Client: A serine at the start of a helix stands out in this site. It belongs to my target, a carrier domain-containing protein from Gammaproteobacteria: MDKSRVIDILKRIIAEDLDLNIGYDQIDDAASFLEDGLALDSISMAEFINLLEGRFQIRILDEDLETATFCSLDSVAALVQARMAERACEVEA

My starting design is a 70-residue helical minibinder: SERLRWRIAMRALSRLYAEIARRIRGASRRELIEEIIEALEEMIEELEEIDEEAAEALRELRRELRRMLQ

Backbone model:
Amino acid sequence: MDKSRVIDILKRIIAEDLDLNIGYDQIDDAASFLEDGLALDSISMAEFINLLEGRFQIRILDEDLETATFCSLDSVAALVQARMAERACEVEA
Amino acid sequence: SERLRWRIAMRALSRLYAEIARRIRGASRRELIEEIIEALEEMIEELEEIDEEAAEALRELRRELRRMLQ
Repeated sequence: MDKSRVIDILKRIIAEDLDLNIGYDQIDDAASFLEDGLALDSISMAEFINLLEGRFQIRILDEDLETATFCSLDSVAALVQARMAERACEVEA
Repeated sequence: SERLRWRIAMRALSRLYAEIARRIRGASRRELIEEIIEALEEMIEELEEIDEEAAEALRELRRELRRMLQ
């Protein structure tokens, strides 16, 4: 799955599933999830992580939880791609 | 460090959120936060003598969640 498709899905989660009153078109690929951007509170962030894990069938690992990653939607999409690639290897038995 | 504490807090919260949201379907945001705070209190007690940095990370998270209830 290419990065632009991942970004599209992530934006839909933010706009449709998190109840943040933020429209899809308001979300920039460079948008930060932190106070300098969307400013998700801790509960909304946890919900976002839970939803993306389900949508992409991946696990976000402890080492993935870095503020640098969540400073842009683009960085989160790259992480998702990496975990999808790793998951694909694990499923091939 | 602050990055380590953020990571600890987000891992704990992500796991508690998933478990509690599944356990009490249809819970309001307030009910969910209250349940998470109760779970954090137990975790903090367990960690106080084992890993003070982890305990402090969860205390900071609990403070944030309590503010959301006000």

Consultant: That is the target's Ser42, which hydrogen-bonds to Glu64 on the binder's third helix, while the binder's first helix runs across the neighbouring surface. Every structure and outcome here is computed, not measured.

Client: How does Leu13Ala affect the bound state?

Consultant: It is predicted to stabilise it, making this mutant the current lead. The first-helix leucine rests against the target's Ser42 and Ala46, which alanine only grazes. Binder Glu64 now packs against Ser42 too, so the smaller side chain may relieve crowding.

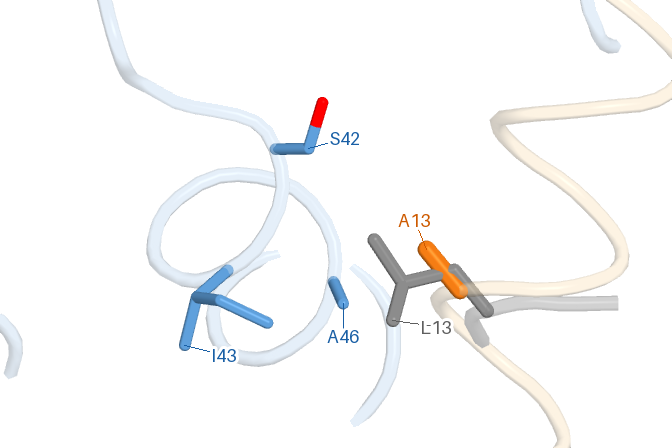
Leu13Ala beside target Ser42, Ile43 and Ala46, with the old side chain gray, the new one orange and target residues blue. The close-ups each come from a single predicted structure, whose polar contacts are dashed; the text follows the consensus of the predictions, so the two can differ.

Client: Is Trp6Leu with Arg15His expected to keep, gain or lose binding?

Consultant: It is likely to lose a great deal. In the current lead's first helix, Trp6 covers the target's Leu65, Glu66, Thr67 and Phe70, and Arg15 pairs with target Asp62. The mutant has no reliable pose. Losing the broad ring is a plausible cause, but the replacements cannot be separated here.

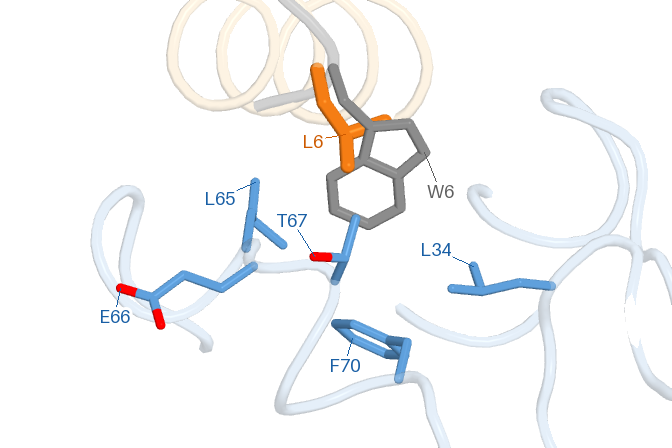
Trp6Leu near target Leu34, Leu65, Glu66, Thr67 and Phe70.

Client: Which way does binding move with Arg7Phe and Glu64Asp?

Consultant: Sharply downward, by prediction, with no trustworthy pose. Binder Arg7 bonds to the backbone of target Leu65 and forms a salt bridge with target Glu66; phenylalanine can do neither. Aspartate keeps Glu64's charge but may fall short of target Ser42. Either could be responsible.

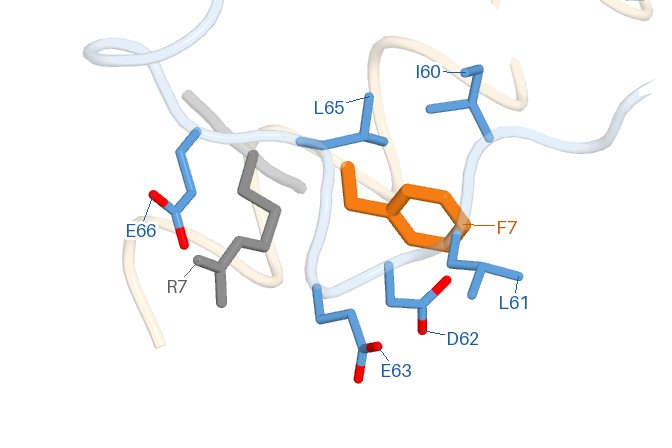
Arg7Phe near target Ile60, Leu61, Asp62, Glu63, Leu65 and Glu66.

Client: What does Glu60Met do to the complex?

Consultant: Its predicted stability is essentially unaltered, so the current lead stays. Neither side chain at this third-helix position keeps contact with the target. Binder Arg7 picks up packing against target Glu63, without apparent benefit.

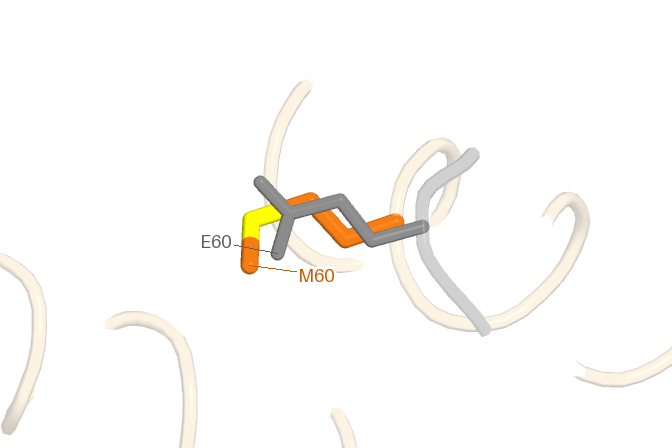
Glu60Met, with no target residue close enough to be drawn.

Client: Would Ile33Leu with Met68Tyr keep, gain or lose binding?

Consultant: A large loss is expected. Leucine still meets target Ile43 from the second helix, but tyrosine on the third hardly reaches target Asp41 and Ile43, where methionine lies snugly. Binder Arg29 and Leu65 also come away from Ile43. Together, the replacements seem to disrupt the enclosure around that hydrophobic side chain.

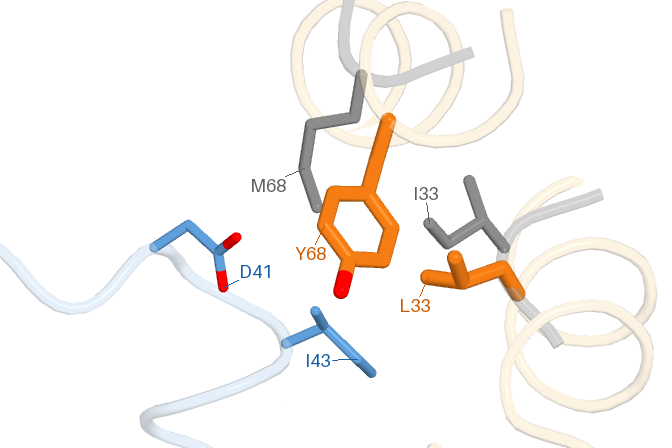
Met68Tyr and Ile33Leu around target Asp41 and Ile43.

Client: What is the direction for Arg3Glu with Ala21Lys?

Consultant: Upward: predicted binding improves, and both join the current lead. Near the binder's amino terminus, arginine merely brushes target Thr67, whereas glutamate packs against it and hydrogen-bonds to its side chain and backbone. Position 21 has no lasting contact before or after. The contacts point to Glu3, though its effect is not isolated.

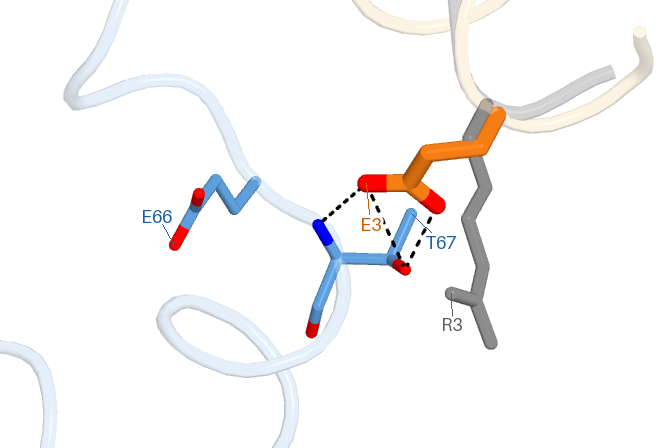
Arg3Glu beside target Glu66 and Thr67.

Client: How does the bound state respond to Ala18Trp with Glu64Asn?

Consultant: It is strongly destabilised in the model. The first-helix tryptophan adds packing and a hydrogen bond to target Asn50, which alanine scarcely meets. The shorter, neutral asparagine, however, loses hold of target Ser42, which I suspect outweighs the additions.

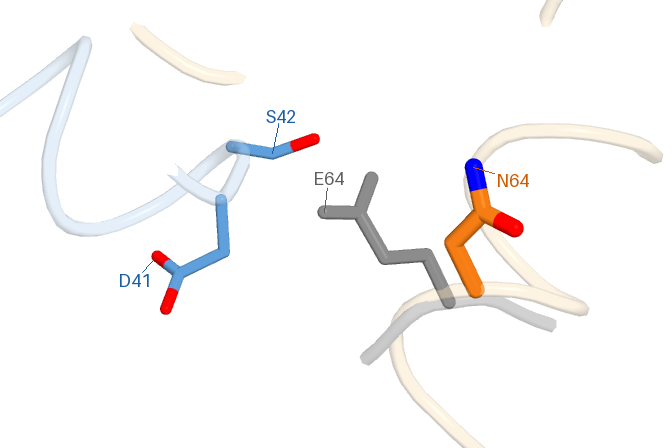
Glu64Asn near target Asp41 and Ser42.

Client: Should Trp6Ile alone keep, gain or lose binding?

Consultant: It is likely to lose heavily, and no dependable pose emerges. The current lead's tryptophan spans target Leu34, Leu65, Glu66, Thr67 and Phe70. Isoleucine is hydrophobic too, so this patch probably needs the ring's size and flat shape.

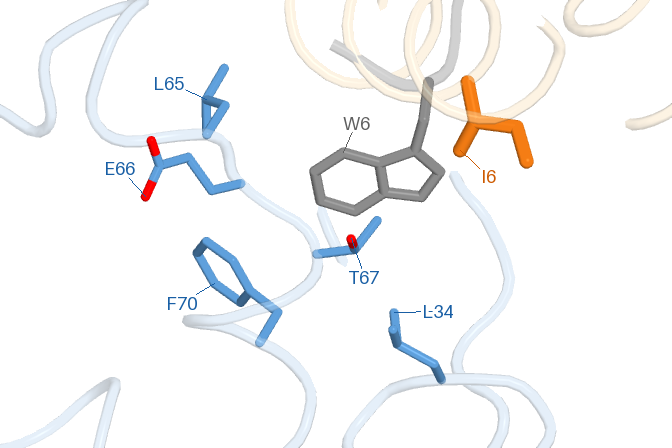
Trp6Ile laid onto the earlier design's pose, near target Leu34, Leu65, Glu66, Thr67 and Phe70.

Client: Where does Glu64Ala take binding?

Consultant: Far downward, by prediction. Alanine gives up the packing and hydrogen bonds at target Ser42, and binder Arg7 loses its bond to the backbone of target Asp62. This single replacement shows that the glutamate matters, presumably because its carboxylate reaches both the serine's hydroxyl and its backbone.

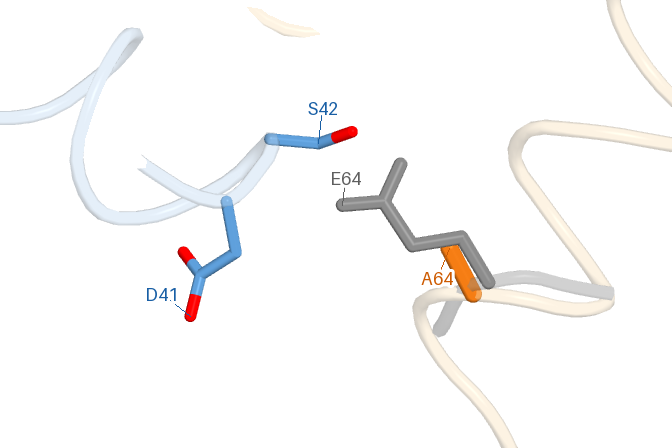
Glu64Ala near target Asp41 and Ser42.

Client: How would you characterise the impact of Arg15Asn?

Consultant: The modelled complex is stabilised, and this becomes the current lead. The salt bridge to target Asp62 disappears, and asparagine makes no persistent contact. Binder Tyr17 gains a hydrogen bond to target Glu47, but the contacts do not clearly explain the improvement.

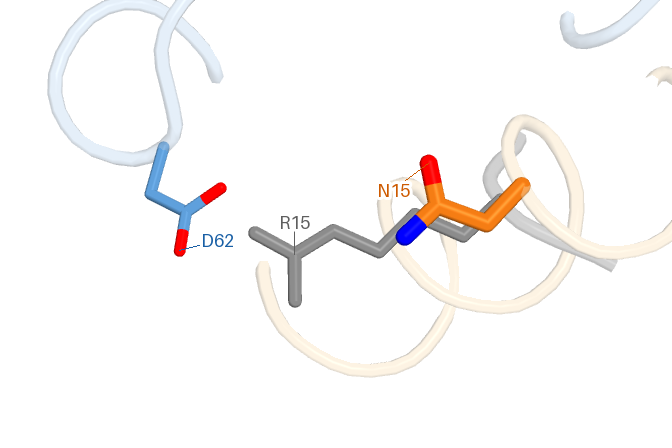
Arg15Asn near target Asp62.

Client: Does Arg7Val with Ser14Tyr keep, gain or lose binding?

Consultant: It is expected to lose substantially. Valine cannot supply Arg7's bonds to the backbone of target Asp62 and Leu65. The first-helix tyrosine trades serine's bonds to target Asn50 for one to Glu53, and packs against target Ala46, Ile49 and Leu65. Binder Glu3 and Arg11 lose their original backbone bonds, and Trp6 leaves target Leu65. Despite new contacts elsewhere, the helix seems less well seated, and either replacement could be the cause.

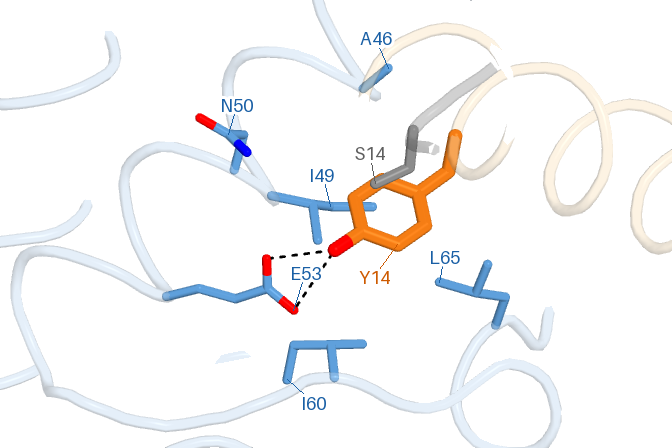
Ser14Tyr among target Ala46, Ile49, Asn50, Glu53, Ile60 and Leu65.

Client: In which direction do Ala13Met and Ile33Val shift binding?

Consultant: Downward: predicted binding deteriorates. Methionine presses against target Ser42, Ile43 and Ala46, valine retains the contact with Ile43, and binder Ser14 loses its side-chain bond to target Asn50. As with leucine, bulk at position 13 may crowd the interface, though valine could contribute.

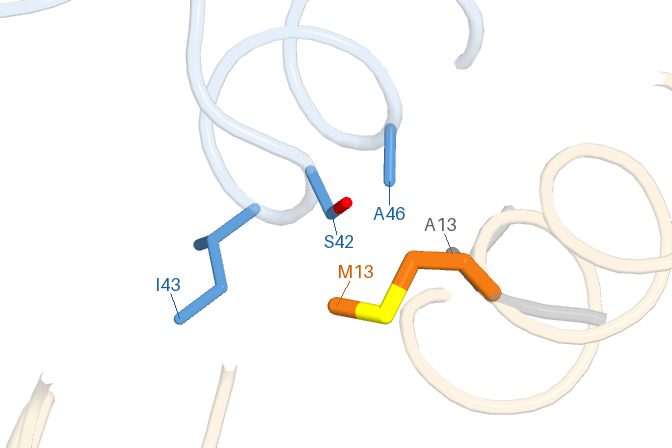
Ala13Met beside target Ser42, Ile43 and Ala46.

Client: What happens to the bound state with Leu61Ser?

Consultant: It is predicted to be greatly destabilised. This third-helix leucine only skims target Ser42, and serine makes no stable contact. Yet binder Glu64 stops packing on Ser42, and Arg7 loses its bond to target Asp62's backbone. Leucine probably supports the binder's core, positioning the residues that touch the target.

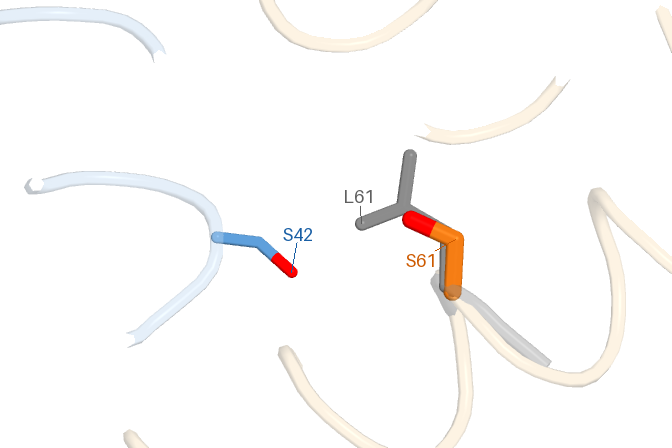
Leu61Ser near target Ser42.

Client: Will Trp6Tyr with Leu61His keep, gain or lose binding?

Consultant: It is likely to lose severely, with no credible pose. Tyrosine offers the patch around target Phe70 a smaller ring, and histidine puts a polar group in leucine's place near target Ser42. Both positions are already sensitive, so this cannot tell us whether tyrosine alone would serve.

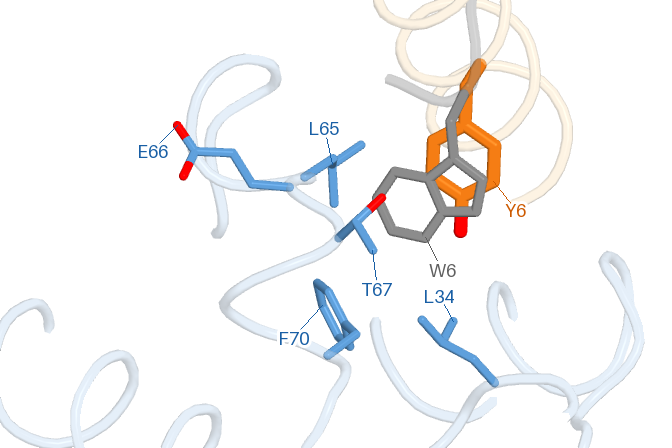
Trp6Tyr near target Leu34, Leu65, Glu66, Thr67 and Phe70.

Client: Does Ser14Ala send binding up or down?

Consultant: Neither appreciably, by prediction, so the current lead keeps serine. Alanine drops the side-chain bond to target Asn50, retains the backbone one and packs against target Ala46. The hydroxyl appears dispensable, or is offset by that packing.

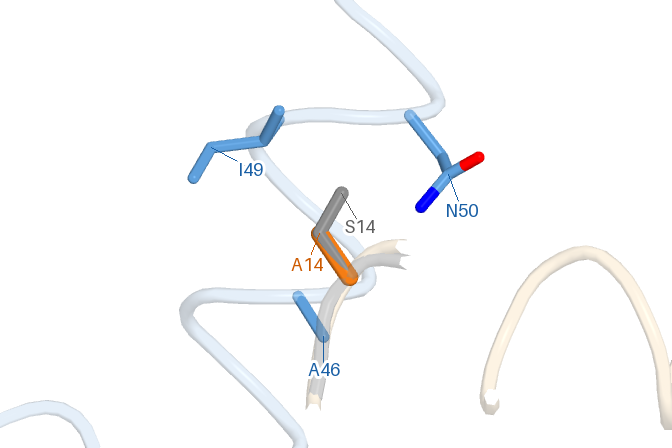
Ser14Ala beside target Ala46, Ile49 and Asn50.

Client: What is the impact of Ser14Ile with Tyr17Val?

Consultant: The predicted bound state is stabilised, and both are carried forward. Isoleucine reaches the target's hydrophobic Ala46, Ile49 and Leu65 while keeping the backbone bond to Asn50. Valine gives up tyrosine's Asn50 contact and Glu47 hydrogen bond but still packs against target Ile43, Ala46 and Glu47. Binder Lys21 and Arg29 now form salt bridges with Glu47, and Met10 meets target Ser42, although binder Ile33 leaves Ile43. Better hydrophobic filling and freer access to Glu47 may both help; the credit belongs to the pair.

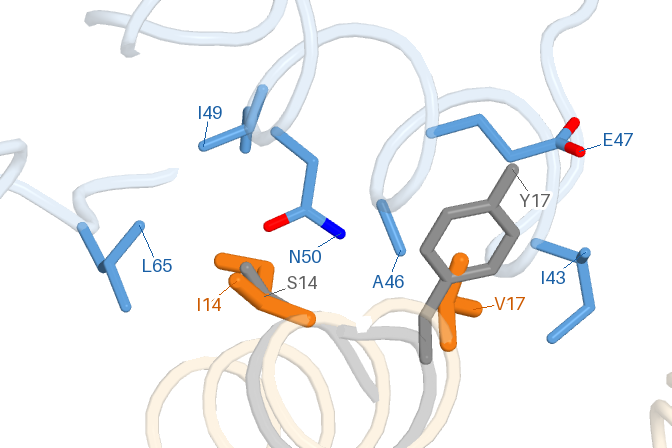
Tyr17Val and Ser14Ile against target Ile43, Ala46, Glu47, Ile49, Asn50 and Leu65.

Client: Which design is best overall?

Consultant: That last mutant, combining Arg3Glu, Leu13Ala, Ser14Ile, Arg15Asn, Tyr17Val and Ala21Lys. Its interface is confidently modelled, and its predicted binding is far better than the starting design's: SEELRWRIAMRAAINLVAEIKRRIRGASRRELIEEIIEALEEMIEELEEIDEEAAEALRELRRELRRMLQ

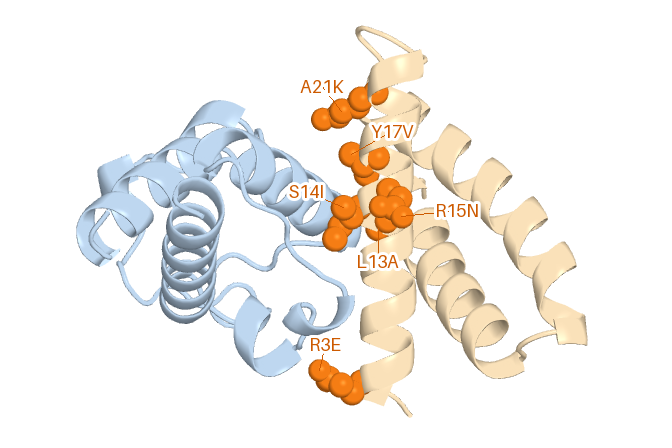
The whole final complex, with the target pale blue, the binder pale orange and side chains that differ from the start as orange spheres.

Client: So what does this target want from a binder?

Consultant: The predictions most clearly favor tryptophan at binder position 6 over the Phe70 patch, glutamate at 64 reaching target Ser42, and leucine at 61, apparently as support. They favor a small residue at 13 and, as a pair, branched hydrophobic residues at 14 and 17 around target Ala46. In the best model, binder Met10 covers target Met45 and Ile49, while binder Leu65 and Met68 enclose target Ile43. Polar contacts surround these: binder Glu3 meets Thr67, Arg7 and Arg11 grip the target's loop backbone, and Lys21 and Arg29 pair with Glu47.

The predictions argue against shrinking Trp6 or Glu64, making position 61 polar, or restoring bulk at 13. Hydrophobic replacements of Arg7 and tyrosine at 68 also look risky, though each appears only alongside another change. Extra contacts are not always gains: position 15 fares better as asparagine, without its salt bridge.